Editing a nanobody against an Mss4-like protein

The target is an Mss4-like protein from Delphacidae.

Target sequence: MEKEQTLNIDELKEENGKNKRKLVCSFCPSVILIAGDGLYTEIEFALPTMTKQKGSDEVVEDQLSRYWRVANMYDFHNVGFSNTVDRNGQKKYLTCAECDMGPIGFFDTETKLSYVALARVKHEQ

Starting nanobody, numbered sequentially rather than by an antibody scheme: QVQLQESGGGLVQAGGSLRLSCAASGSIDSNYTMTWYRQAPGKQREWVATMTSSGSTAYASSVEGRFTLSRDNAKNTVYLQMNSLKPEDTAVYYCNLLYDYNRYWGQGTQVTVSS

This is the structural model for those sequences.
């Protein structure tokens, strides 16, 4: 899948690094984050492939590096935090709170920062 | 720990108005995000509107211009003013609160809009 590589970051972020457009769930109309509340960050973190039905017998991960960092969890409009942590026990996955599709990102329990993958949301004006 | 109570639902004729309330109680401060969802019989749950802790709002396109969120921080209560109601707005309305990495749900309040 080449979605991350096809993104034009300059069209999606301001010069100060903030998201220029609101983030919307790829599967429903829910707003995830309004413009200005995410900071473009490059960090290598793999996410399990998004599915409509939660759970799979096989774990397939997408290697991603382009994220919107969100410092205040209360800036999210429609995000859920999973109770299931990654294999290291230090991360929670983020999901759409309306449709439960995910993971759309991850939350670091040590730094208290959240990261929404650019490839896992729509960017709408 | 956190409990939500919706109120204000009822039966109203098309074109009318209702005001829903969602009051949060328990171990909570004013630093939360509150969301309204709705679900009609046989349909998937639908996002309606969100108000963040900073007061930022967003609305589904189906309700924008007709529904307005407001909040009373002293009462930890968020209001959804619903104007120009249509039969399509008939649903159980649920409030949801994001606080301390958890989402809490109310039990819902029925809104019925008759023609």
């Amino acid at each position: 899948m080449e979605k991350e590589q096809t993104l034009n970051i300059d069209e999606l972020k301001e010069e100060n690094g903030k998201n220029k457009r609101k983030l919307v769930c790829s599967f429903c109309p829910s707003v995830i984050l309004i413009a200005g509340d995410g900071l473009y960050t490059e960090i290598e973190f793999a996410l399990p492939t998004m599915t409509k039905q939660k759970g799979s017998d096989e774990v397939v991960e997408d290697q991603l590096s382009r994220y919107w960092r969100v410092a205040n969890m209360y800036d999210f409009h429609n995000v859920g935090f999973s109770n299931t942590v990654d294999r290291n026990g230090q991360k929670k996955y983020l999901t759409c709170a309306e449709c439960d599709m995910g993971p759309i990102g991850f939350f670091d329990t040590e730094t208290k920062l959240s990261y929404v993958a650019l490839a896992r949301v729509k960017h709408e004006q | 720990q956190v409990q939500l109570q919706e109120s204000g639902g009822g039966l109203v004729q098309a074109g009318g108005s209702l005001r829903l309330s969602c009051a949060a109680s328990g171990s909570i401060d004013s630093n939360y995000t509150m969301t309204w969802y709705r679900q009609a019989p046989g349909k998937q749950r639908e996002w309606v509107a969100t108000m963040t802790s900073s007061g930022s709002t967003a609305y589904a396109s189906s309700v924008e211009g007709r529904f307005t969120l407001s909040r009373d921080n002293a009462k930890n209560t968020v209001y959804l003013q619903m104007n120009s109601l249509k039969p399509e707005d008939t649903a159980v309305y649920y409030c949801n609160l994001l606080y301390d990495y958890n989402r809490y749900w109310g039990q819902g309040t029925q809104v019925t809009v008759s023609s």

All structures and binding outcomes here come from computed predictions, and none has been measured.

What does T33→I do in the binder's CDR1? It scores level with the starting design, which remains the running best. Threonine hydrogen-bonds to the backbone of target Y74, whereas isoleucine packs against Y74 and F76. Binder S53 gains a backbone bond to Y74, while binder T35, Y37 and W47 lose contacts with target H77 or N78. The gains and losses appear to cancel.

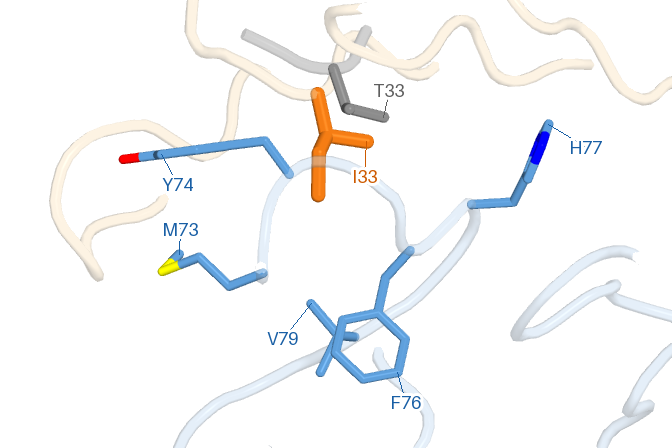
T33→I beside target Y74, F76 and H77, with the old side chain gray, the new one orange and target residues blue. Here and below, any dashes link polar atoms that lie close in one sampled model; some don't hold up in repeat predictions, and the text doesn't count them.

How about T33→Q + S54→N? This pair is predicted to bind far worse than the running best. T33 had its bond to the target's Y74 backbone, and S54 in CDR2 only grazed target D75. The variant cannot be placed reliably on the target, so its contacts are unknown. Glutamine may be too long for a site that accepts compact, branched residues, but this round cannot separate the edits.

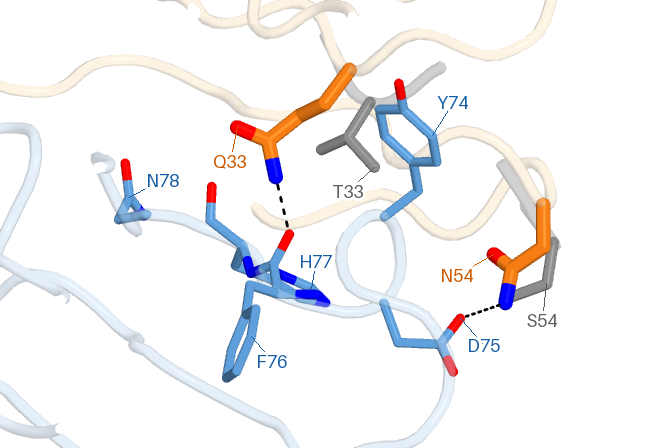
T33→Q + S54→N near target Y74, D75, F76 and H77.

Can the binder take S53→V + Y101→I? The result is a poorer predicted binder. Valine lies against target Y74 as serine did. In CDR3, isoleucine keeps tyrosine's contacts with target M73, F81 and F107 and adds K92, but binder L98 loses M73. A broad ring may cover this hydrophobic patch better than a branched chain, though the valine could also be responsible.

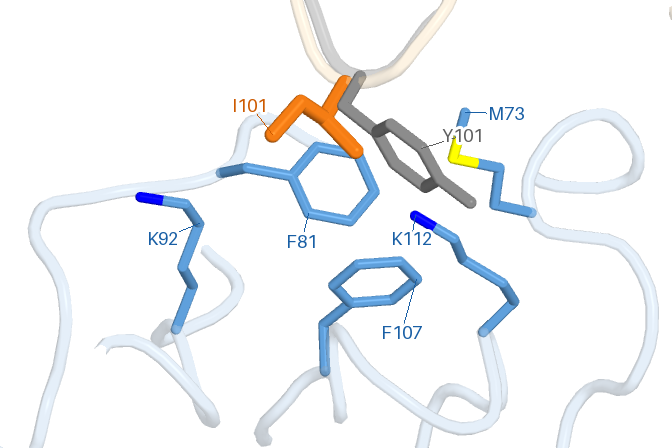
Y101→I among target M73, F81, K92 and F107.

What follows from T57→S + D100→L? The variant scores below the running best. Binder residue 57 only brushes target H77 in either form, and residue 100 keeps its backbone hydrogen bond to target Y74. Binder E46 even gains a backbone bond to target E98. These contacts do not explain the decline.

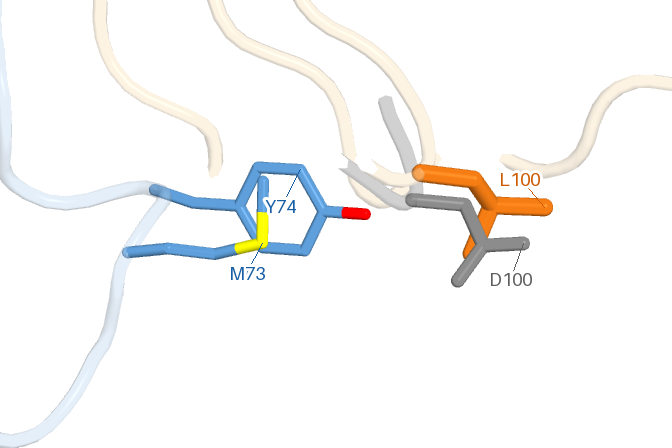
D100→L near target M73 and Y74.

And if CDR2 receives T50→N? The design is predicted to bind worse. Threonine rests against target H77 and hydrogen-bonds to its backbone and to N78. Asparagine keeps the H77 contacts and swaps the N78 bond for another to H77, while binder T35 loses its bond to the H77 backbone. Both residues are polar, so the longer amide may simply fit this loop less well.

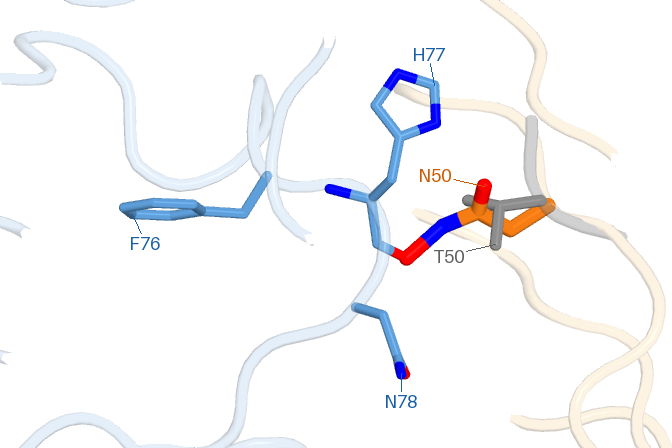
T50→N beside target F76, H77 and N78.

Where does N31→G + Y32→L take us? It scores above the starting design and becomes the running best, so both edits carry forward. N31 packed against target Y74, which glycine hardly reaches, and leucine gives up the faint contact Y32 had with it. The bond from binder T35 to target H77 also goes. Lost contacts do not explain a gain. CDR1 may settle more comfortably, but neither edit can be credited alone.

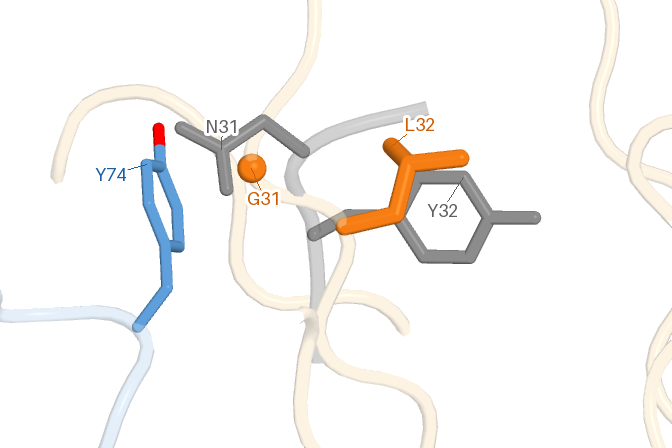
N31→G + Y32→L near target Y74.

What happens with G31→S? Predicted binding is about the same, and glycine stays. Serine restores the packing against target Y74 that glycine largely lacks. That contact seems to be worth little, and the unusual flexibility of glycine does not appear essential either.

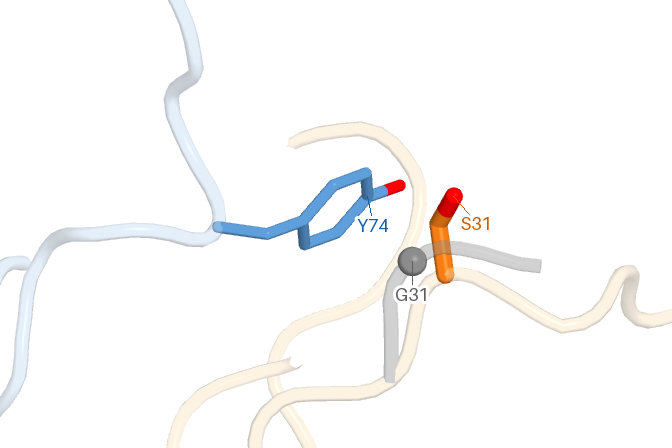
G31→S beside target Y74.

What should we expect from D100→W in CDR3? It makes a far poorer predicted binder than the running best. The binder's aspartate bonded to target Y74 through its backbone, and with tryptophan no dependable binding arrangement emerges. Leucine here was also part of a lower-scoring design, so bulky hydrophobic groups may disturb the loop, or the negative charge may help.

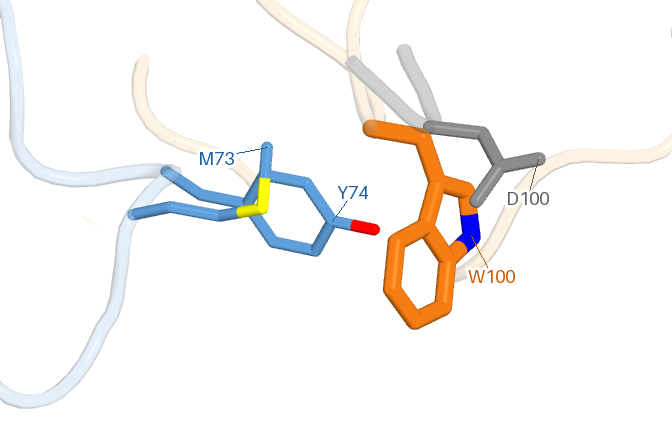
D100→W near target M73 and Y74.

Does S30→I in the binder's CDR1 matter? It scores on a par with the running best and is not kept. Serine only skims target Y74, and isoleucine makes no lasting contact. A hydrophobic side chain presumably has little to offer without a surface to bury itself against.

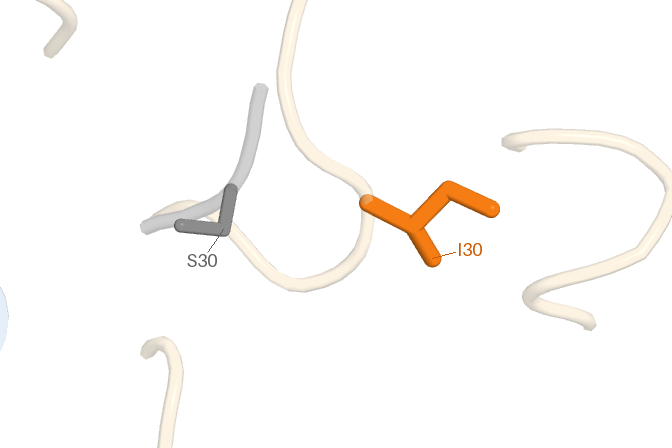
S30→I, with the old binder laid onto the new pose and no target residue close enough to draw.

Now what about G31→I? Predicted binding is essentially unchanged, so glycine remains. Its faint contact with target Y74 disappears, and isoleucine finds no steady partner. Instead, binder L32 packs against Y74 and binder S53 bonds to it, backbone to backbone. With glycine, serine and isoleucine scoring alike, position 31 looks permissive.

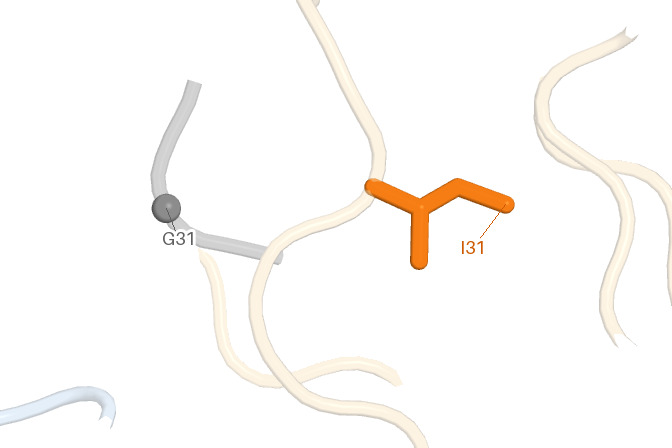
G31→I, with the old binder laid onto the new pose and no target residue within drawing range.

How does T52→Y fare in CDR2? It scores far below the running best. Threonine nestles against target D75 and H77, while the tyrosine variant yields no trustworthy model of the complex. The likely reason is space: a large ring at such a close contact could hold the surfaces apart.

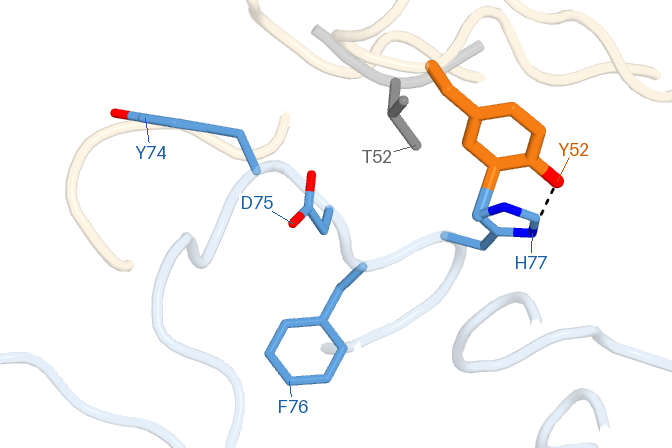
T52→Y near target Y74, D75, F76 and H77.

What comes of S54→N + D100→E? The pair is predicted to bind about as well as the running best and is set aside. Asparagine turns a glancing contact with target D75 into a hydrogen bond, and glutamate preserves the backbone bond to target Y74. This fits a preference for an acidic or polar residue at binder position 100. It also shifts suspicion toward glutamine in the earlier T33→Q + S54→N pair.

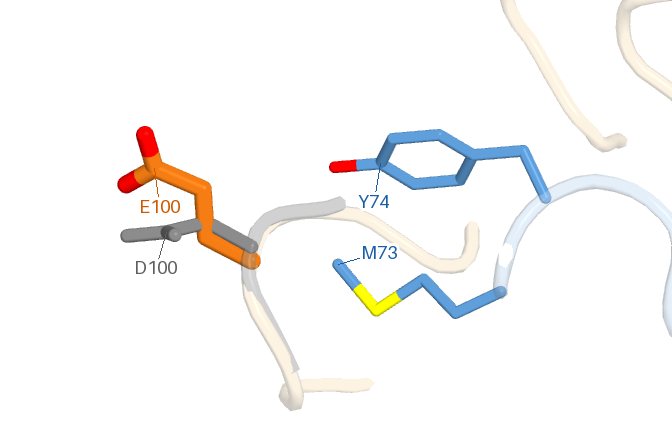
D100→E near target M73 and Y74.

Suppose CDR3 gets L98→D: what then? The variant is predicted to bind far worse. In the running best, leucine packs against target M73, Y74 and F81, and with aspartate the position on the target becomes uncertain. Burying a charge among these largely nonpolar side chains would cost it its water without offering a counter-charge, which probably accounts for the drop.

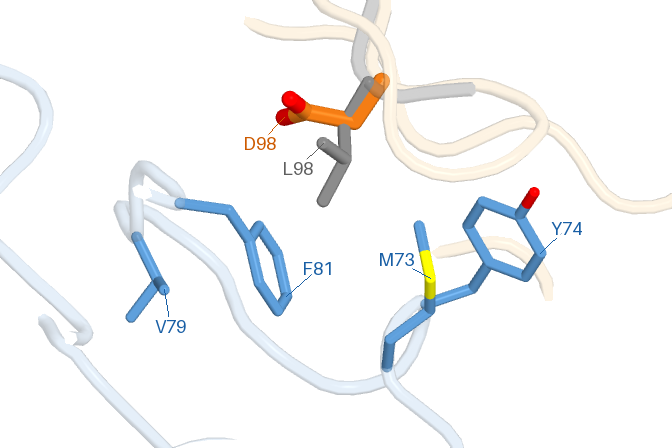
L98→D near target M73, Y74, V79 and F81, with the variant laid onto the earlier design's pose.

What do we get from S30→D + S54→N? The design scores much like the running best, which stands. Binder residue 30 goes from grazing target Y74 to having no stable contact. N54 again hydrogen-bonds to target D75, and binder T35 recovers its bond to the H77 backbone. Extra hydrogen bonds need not pay, perhaps because they replace equally good bonds to water.

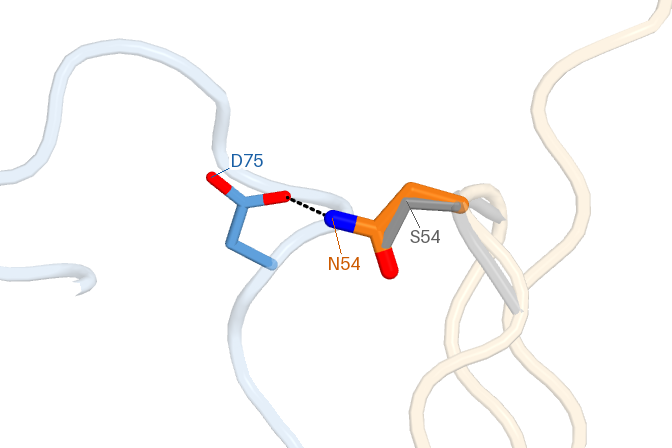
S54→N beside target D75.

What is the effect of A58→T in CDR2? It gives a better predicted binder, which takes over as the running best. Alanine packs against target V31 and H77. Threonine keeps both contacts and adds a hydrogen bond to H77, while binder R45 gains a salt bridge to the target's D100. Threonine's methyl and hydroxyl plausibly suit a spot with one nonpolar and one polar neighbor, though the salt bridge may contribute too.

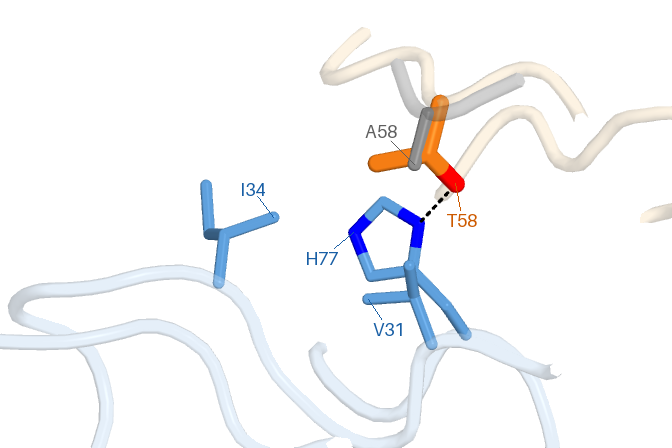
A58→T among target V31, I34 and H77.

Would T33→V change anything? It scores about even with the running best, so threonine stays. Valine replaces the hydrogen bond to the target's Y74 backbone with packing against that residue. Binder S30 and G31 gain bonds to Y74 and binder T50 bonds to target N78, while binder L98 loses its Y74 contact. As with isoleucine, a compact, branched shape seems to matter more than the hydroxyl.

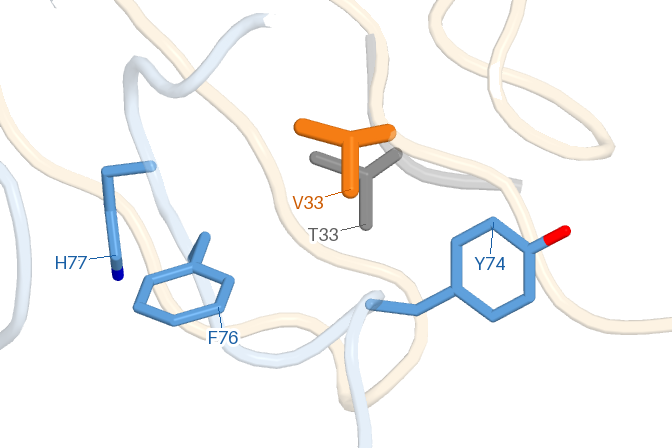
T33→V beside target Y74, F76 and H77.

How does the binder respond to T58→V + Y101→H? It scores far below the running best, and neither edit is kept. Valine still packs against target V31 and H77 but cannot hydrogen-bond to H77. Histidine touches target M73, F81 and F107 as tyrosine did, though with a smaller, more polar ring. The missing hydroxyl at 58, a poorer match at 101, or both could be the cause.

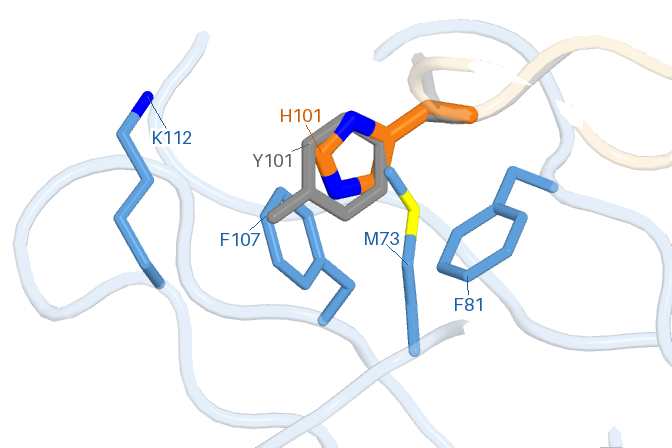
Y101→H among target M73, F81, F107 and K112.

The best design overall carries N31→G + Y32→L + A58→T and is predicted to bind far better than the starting nanobody, with a confidently modelled interface.

Its sequence is: QVQLQESGGGLVQAGGSLRLSCAASGSIDSGLTMTWYRQAPGKQREWVATMTSSGSTTYASSVEGRFTLSRDNAKNTVYLQMNSLKPEDTAVYYCNLLYDYNRYWGQGTQVTVSS

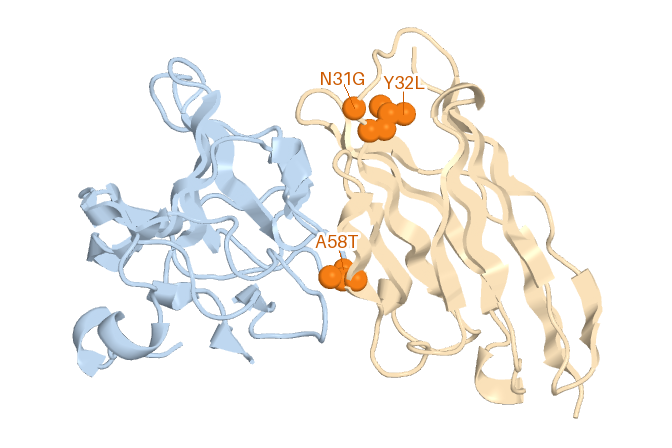
The whole final complex, with the target pale blue, the binder pale orange and side chains that differ from the start as orange spheres.

So what does this target want from a binder? At the hydrophobic patch around target M73, Y74, F81 and F107, the predictions favor nonpolar cover from binder L98 and Y101, although tyrosine was only ever replaced alongside another edit. Along target Y74 to H77 they favor compact side chains: threonine at binder 50 and 52, and threonine, valine or isoleucine at 33. At binder 58 they favor threonine, which both packs and hydrogen-bonds, and at binder 100 an acidic residue.

The framework also carries the modelled interface, though it was never edited. Binder Y37, R45 and W47 together engage target S30, V31, N78, A97, E98 and D100, while R103 in CDR3 meets target V79 and A97. The predictions favor G31 with L32 over the starting pair, and otherwise leave latitude at binder 30, 31 and 54, where new contacts or side chains bring no clear benefit.

The predictions argue against a negative charge at binder 98, large rings at 52 or 100, asparagine at 50 and probably glutamine at 33. What they favor is a side chain whose size and polarity match its neighbors, more than the sheer number of contacts it makes.